Nanobody design against a KTSC domain-containing protein

The starting design was a nanobody modelled against a KTSC domain-containing protein from Alphaproteobacteria, with its framework and CDR2 along the target's helices and CDR3 reaching neighbouring loops.

Target sequence: MPSSVIRFVRYAPATRELKVTFVSGRLYVYEDVPPEVAAAFKAARSKGTFFNQEIRDRYVYRDITHEYAG

Starting nanobody sequence: QVQLQESGGGLVQAGGSLRLSCAASGQIDDNFRIGWFRQAPGKEREFVALISLSSGITYYADSVQGRFTISRDNAETTVYLQMNSLKPEDTAVYYCAAYTPRYRSGSRAKTYWGQGTQVTVSS

In silico complex, binder last:
Amino acid sequence: MPSSVIRFVRYAPATRELKVTFVSGRLYVYEDVPPEVAAAFKAARSKGTFFNQEIRDRYVYRDITHEYAG
Amino acid sequence: QVQLQESGGGLVQAGGSLRLSCAASGQIDDNFRIGWFRQAPGKEREFVALISLSSGITYYADSVQGRFTISRDNAETTVYLQMNSLKPEDTAVYYCAAYTPRYRSGSRAKTYWGQGTQVTVSS
């Protein structure tokens, strides 16, 4: 499995939405992510490992790349 | 219900070491992640380290990588943070936190917090 190369991570505390931008240009929003999980992800040295183990298959998500095409 | 009790904080000179402990009790299973966050006065709470109870995988903030080690006693639900090469910027209240990941929508994950233990690193 190719590693997910993460460009950017943003978190909206009011909605608990975690936005993950990949180097591929894809933008995913993960729903109902606790603030402390988001903080750990943003601070982790190995973001790819954290994402694959703690985020990818743990939360409902949407691909919103087309909503942010610009 | 989960209860977390931190211990091991104190005053130490720069370059020194401390070991924090977090004793977890209550309804804890292997799905839990347990870790450490810290908060200095006037700053936001920040991530320090985390361990998965099922996989044993650990995660560290960039600022502590190579200096801090999180570990777990498999016989008991006690998580340790060994802090070496301490710096004045490590001064903070350290909180133990425990949570489970979620796979289903509809209810929010609950995070449990300890009361915090003060770590003060003098220059």

Numbering was sequential along each chain, not by an antibody scheme. Binder Phe37 and Trp113 flanked target Glu36, binder Phe47 covered target Ala40 and Ala43, and binder Tyr59 lay against target Thr49, Phe50 and Glu54. Every structure and outcome here was computed, and nothing was measured in a lab. Each trial mutated the best binder so far, the parent sequence, and was compared with it.

Trial 1. In CDR3, arginine 108 went to aspartate and threonine 111 to lysine. Arg108 had rested against the like-charged target Arg16, and Thr111 had hydrogen-bonded to target Glu36. The predicted binding verdict: much worsened. Although both new charges looked complementary, no reliable bound arrangement emerged, leaving the cause unclear. Both were dropped.

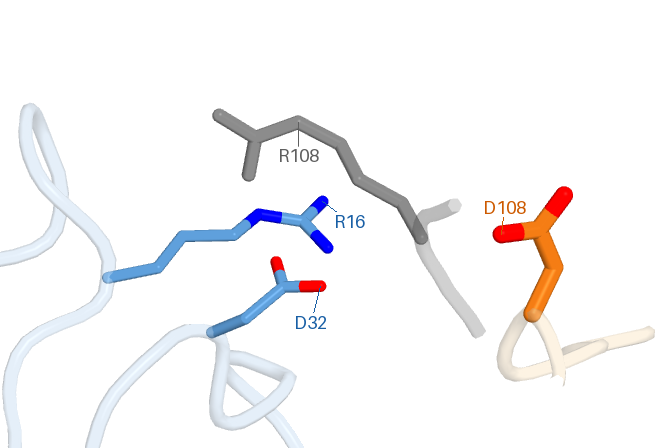
Arginine 108 to aspartate, overlaid on the parent's pose near target Arg16 and Asp32, with the old side chain gray, the new orange and target residues blue. These views use one predicted model apiece and draw its polar contacts as dashes; the text counts only contacts that most of the models share.

Trial 2. Isoleucine 57 went to glutamine in CDR2, and arginine 102 to glycine in CDR3. Ile57 had touched target Gln53, and Arg102 had formed a salt bridge with target Asp32. On a quick pass, the pair seemed to help predicted binding. Gln57 grazed target Thr49, and the Gly102 backbone hydrogen-bonded to target Tyr59. Glycine's flexibility may have let the loop settle, though neither mutation was tested alone. Both entered the parent sequence.

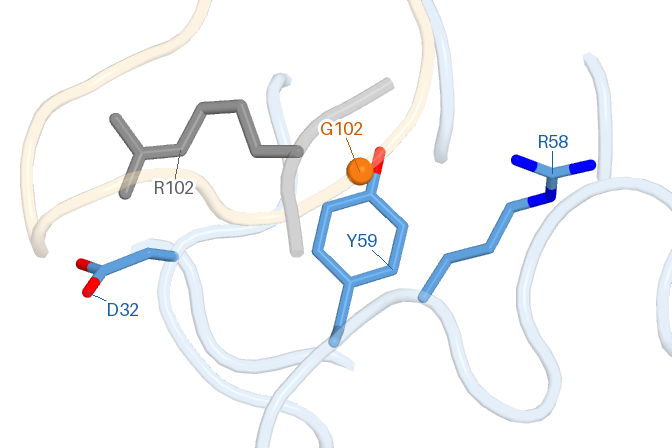
Arginine 102 to glycine, with target Asp32, Arg58 and Tyr59.

Trial 3. In CDR3, tyrosine 99 went to leucine and proline 101 to valine. They had contacted target Val37 and Arg58, respectively. With these mutations, modelled binding appeared enhanced. Leu99 reached target Glu36 as well as Val37, while Val101 stayed against Arg58. Compact aliphatic groups plausibly suited these surfaces, and the pair was carried forward together.

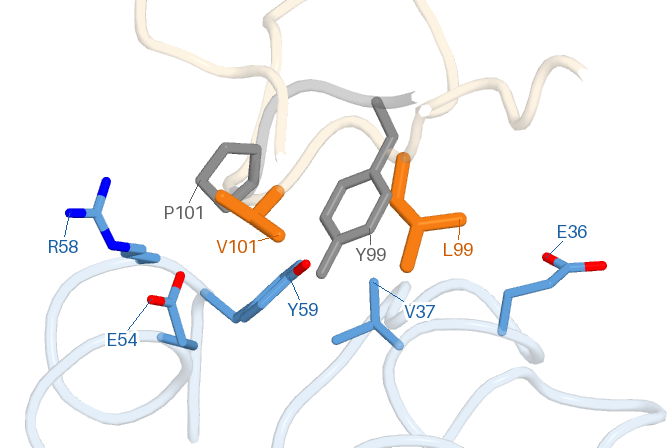
Tyrosine 99 to leucine and proline 101 to valine, with target Glu36, Val37 and Arg58.

Trial 4. Arginine 33 went to asparagine in CDR1. Arg33 had made a salt bridge with target Glu54 but sat near target Arg58. The computed verdict on binding: improved. Asn33 hydrogen-bonded to Glu54, probably keeping a polar link without the repulsion from Arg58. It was kept, although binder Gly102 lost its backbone bond.

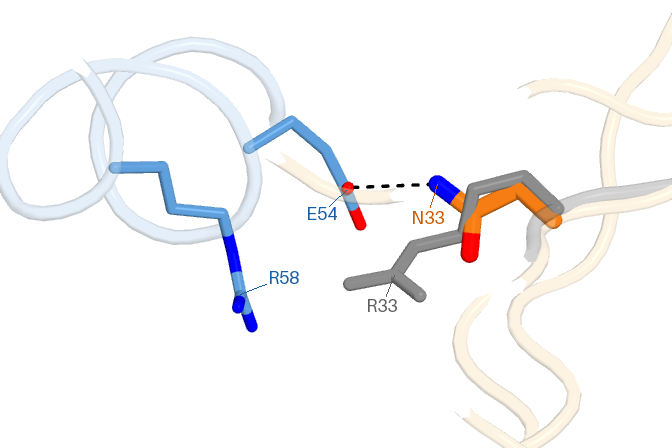
Arginine 33 to asparagine, with target Glu54 and Arg58.

Trial 5. Asparagine 33 went to glycine, and serine 52 to alanine in CDR2. Asn33 had bonded to target Glu54, which Ser52 only brushed. The pair seemed to hurt predicted binding badly. Gly33 made no lasting contact, Ala52 remained marginal, and binder Val101 left target Arg58. Removing two polar groups beside a carboxylate was a plausible cause. Neither was retained.

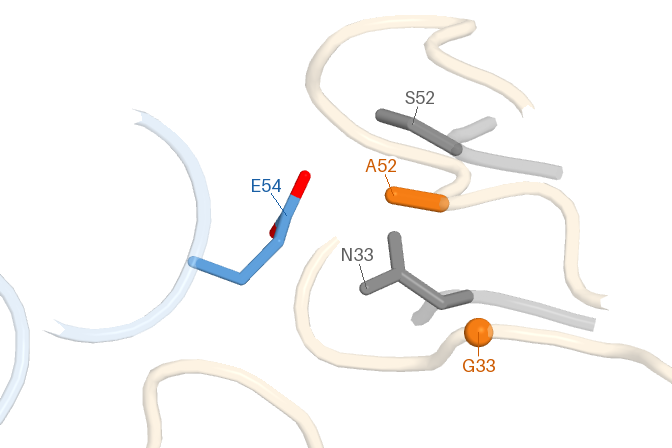
Asparagine 33 to glycine and serine 52 to alanine, with target Glu54.

Trial 6. Threonine 111, hydrogen-bonded to target Glu36, went to valine. In its presence, modelled binding appeared greatly diminished. Val111 still touched Glu36 but could not bond to it, and binder Leu99 lost hold of target Glu36 and Val37. Since valine is nearly threonine's shape, the hydroxyl probably mattered. Thr111 stayed.

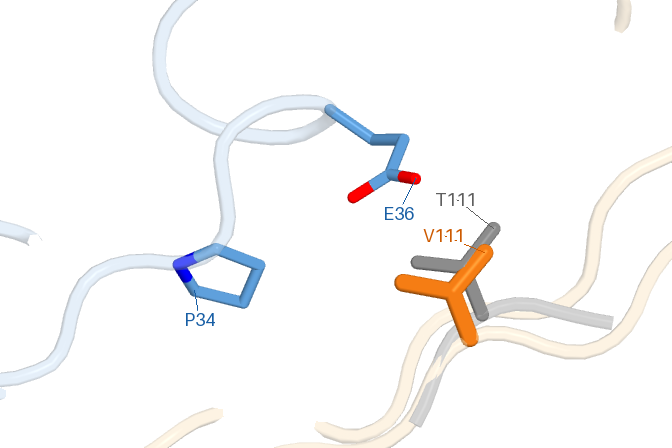
Threonine 111 to valine, with target Pro34 and Glu36.

Trial 7. Leucine 99, which lay against target Glu36 and Val37, went to phenylalanine. The binding prediction: sharply worsened. Phe99 touched the same residues, so the contacts did not explain the drop, though a rigid ring may have fitted less well. Leu99 stayed.

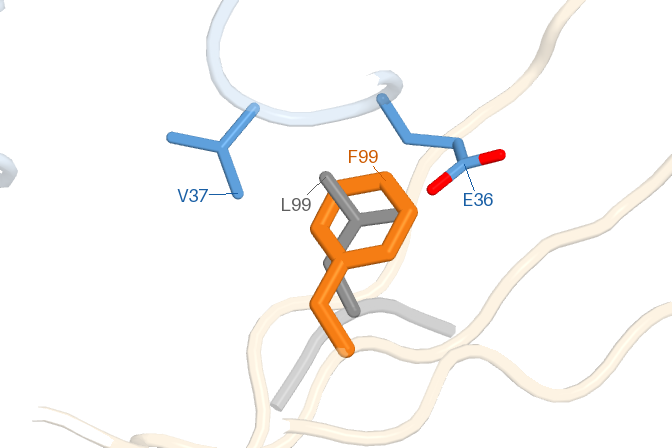
Leucine 99 to phenylalanine, with target Glu36 and Val37.

Trial 8. Glutamine 57 went to leucine and leucine 99 to isoleucine. Gln57 had skimmed target Thr49, and Leu99 had covered target Glu36 and Val37. These mutations seemed to hurt computed binding. Leu57 met target Gln53, while Ile99 kept only Glu36, perhaps because its earlier branching shortened its reach. Either could have been responsible, and both were dropped.

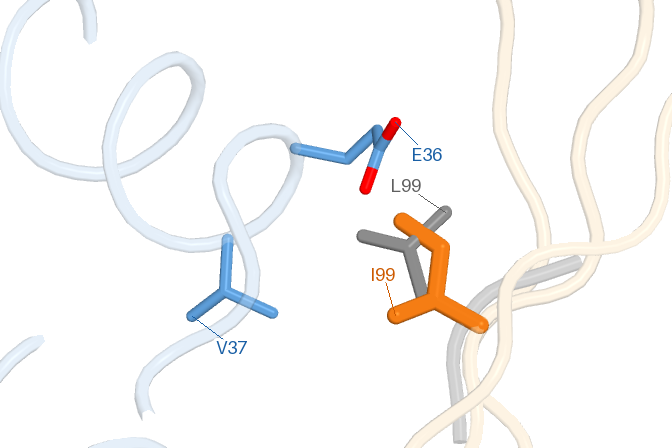
Leucine 99 to isoleucine, with target Glu36 and Val37.

Trial 9. Asparagine 33 went back to arginine, and arginine 108 to lysine. Asn33 had bonded to target Glu54, and Arg108 had been near target Arg16. With this pair, predicted binding appeared diminished. Arg33 regained its salt bridge and its proximity to target Arg58, while Lys108 held no stable contact. This fitted the repulsion inferred in trial 4. The parent sequence stood.

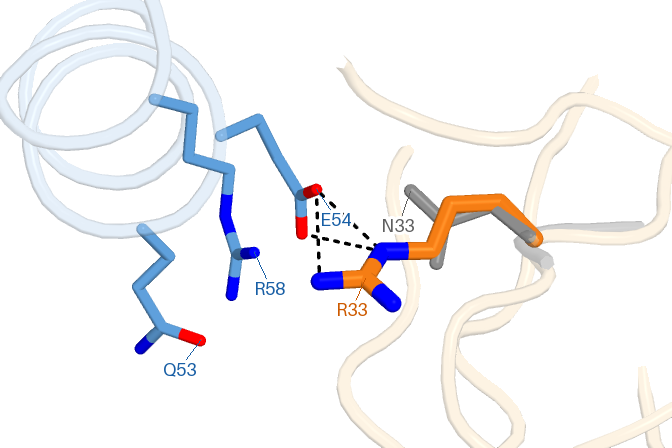
Asparagine 33 to arginine, with target Gln53, Glu54 and Arg58.

Trial 10. Lysine 110 in CDR3, which had no consistent target contact, went to glutamate. The modelled binding verdict: improved. Glu110 formed a salt bridge with target Arg16 and leaned on target Pro34, which binder Ala109 released. Binder Arg108 no longer sat near Arg16, so attraction had apparently replaced repulsion. Glu110 joined the parent sequence.

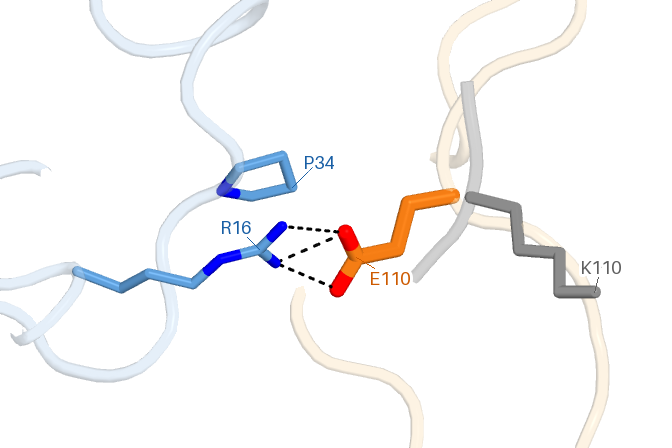
Lysine 110 to glutamate, with target Arg16 and Pro34.

Trial 11. Asparagine 33 and leucine 99 both went to tyrosine. Asn33 had engaged target Glu54, and Leu99 target Glu36 and Val37. The pair seemed to hurt predicted binding severely. No dependable pose was found, so there were no contacts to interpret. The starting design had accommodated Tyr99, so that ring alone was not an obvious explanation. Both were discarded.

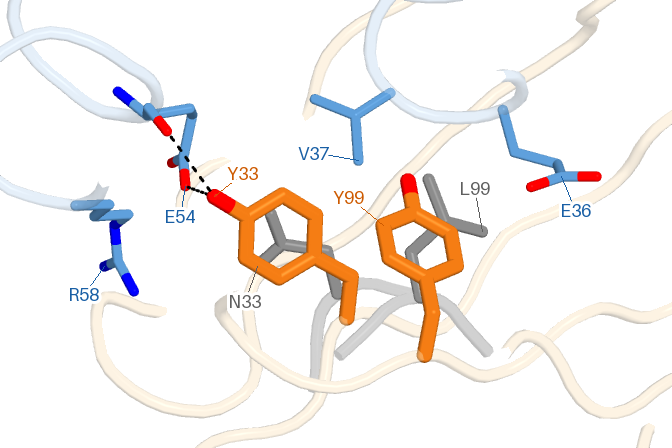
Asparagine 33 and leucine 99 to tyrosine, with target Glu36, Val37, Glu54 and Arg58.

Trial 12. Valine 101, resting on target Arg58, went to tyrosine. In its presence, computed binding appeared much diminished. Tyr101 added a hydrogen bond to Arg58, but binder Glu110 lost target Arg16 and Pro34. The larger side chain may have shifted CDR3. Val101 stayed.

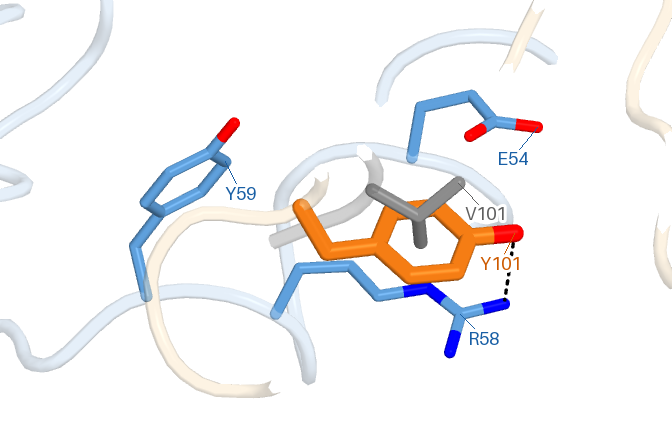
Valine 101 to tyrosine, with target Glu54, Arg58 and Tyr59.

Trial 13. Glutamate 110, which engaged target Arg16 and Pro34, went to leucine. The predicted verdict on binding: worsened. Leu110 held neither partner, suggesting that the position needed negative charge more than hydrophobic bulk. Glu110 stayed.

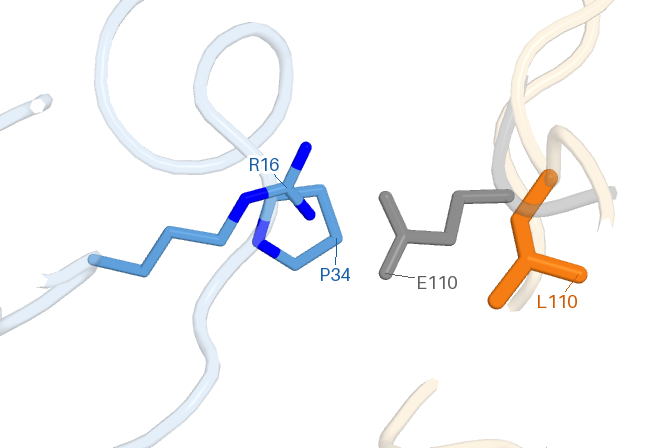
Glutamate 110 to leucine, with target Arg16 and Pro34.

Trial 14. Asparagine 33 went to aspartate, and tyrosine 103 to phenylalanine in CDR3. Asn33 had bonded to target Glu54, while Tyr103 had touched target Asp32 and made a backbone hydrogen bond with target Arg58. The pair seemed to hurt modelled binding greatly. Asp33 put a like charge beside Glu54, Phe103 kept the backbone bond but lost Asp32, and binder Glu110 lost its salt bridge. Any of these might have contributed, and neither mutation was kept.

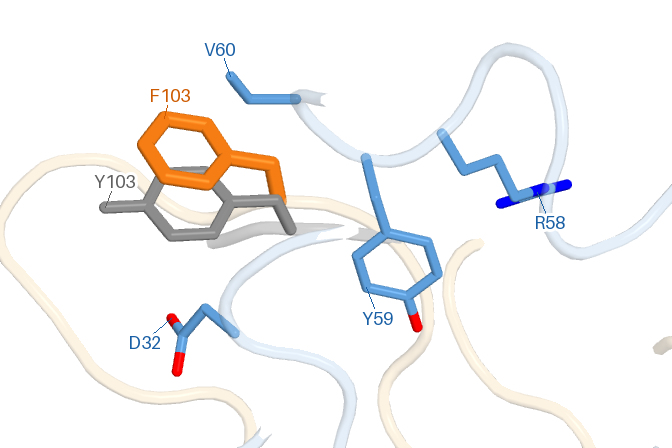
Tyrosine 103 to phenylalanine, with target Asp32, Arg58 and Tyr59.

Trial 15. Serine 52 went to asparagine, and threonine 100 to valine in CDR3. They had only brushed target Glu54 and Tyr59, respectively. With both present, predicted binding appeared diminished. Asn52 hydrogen-bonded to Glu54, and Val100 grazed target Pro34, Val37 and Tyr59. However, binder Arg108 replaced Glu110 beside target Arg16, which probably outweighed the new bond. Both were dropped.

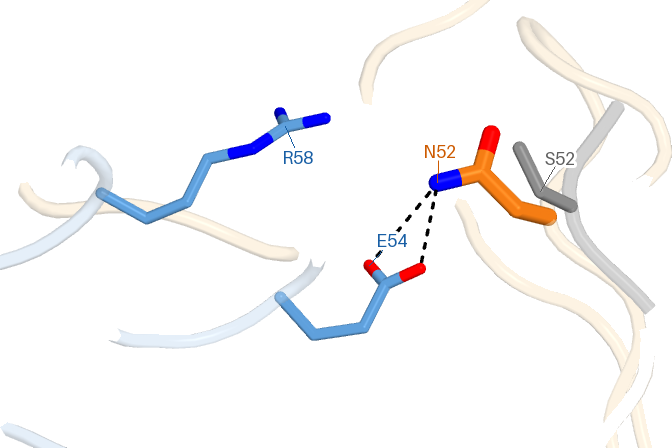
Serine 52 to asparagine, with target Glu54 and Arg58.

Trial 16. Valine 101, against target Arg58, went to tryptophan. The computed binding verdict: much worsened. Trp101 spread across target Val37, Glu54, Arg58 and Tyr59, yet binder Glu110 again lost target Arg16 and Pro34. As with tyrosine, bulk here seemed to displace the loop. Val101 stayed.

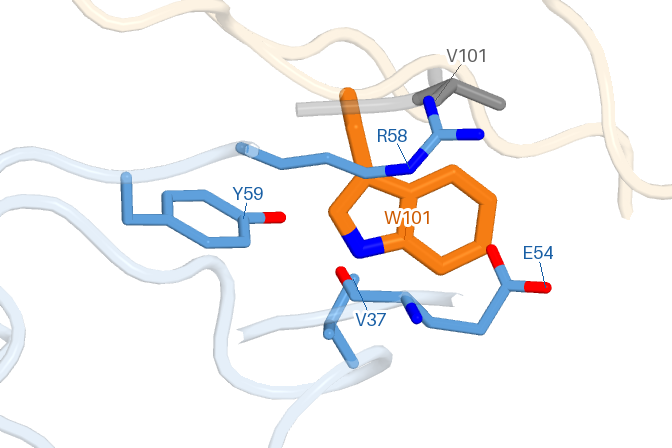
Valine 101 to tryptophan, with target Val37, Glu54, Arg58 and Tyr59.

The best design was that of trial 10, carrying Asn33, Gln57, Leu99, Val101, Gly102 and Glu110. Its interface was confidently modelled, and its predicted binding was far better than the starting design's.

Final sequence: QVQLQESGGGLVQAGGSLRLSCAASGQIDDNFNIGWFRQAPGKEREFVALISLSSGQTYYADSVQGRFTISRDNAETTVYLQMNSLKPEDTAVYYCAALTVGYRSGSRAETYWGQGTQVTVSS

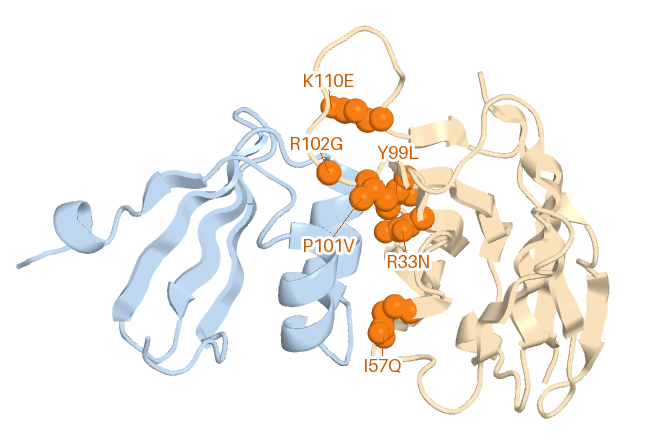
The final complex, with the target pale blue, the binder pale orange and side chains differing from the start as orange spheres.

The predictions favored a neutral hydrogen-bonding side chain at binder position 33, where target Glu54 and Arg58 made either charge awkward. They favored glutamate at binder 110 for target Arg16, threonine's hydroxyl at 111 for target Glu36, and modest aliphatic residues at 99 and 101, leucine against target Glu36 and Val37 and valine against target Arg58. Binder Gln57 and Gly102 were supported only as a pair.

These sat around contacts that were never varied: binder Phe37, Arg45 and Trp113 at target Glu36, binder Phe47 over target Ala40 and Ala43, binder Leu50 and Tyr59 on target Phe50, and binder Tyr60, Asp62 and Gln65 at target Arg45. The predictions argued against aromatic rings at binder 99 or 101, removing polar partners from the target's glutamates, and gaining local contacts at the expense of the salt bridge to target Arg16.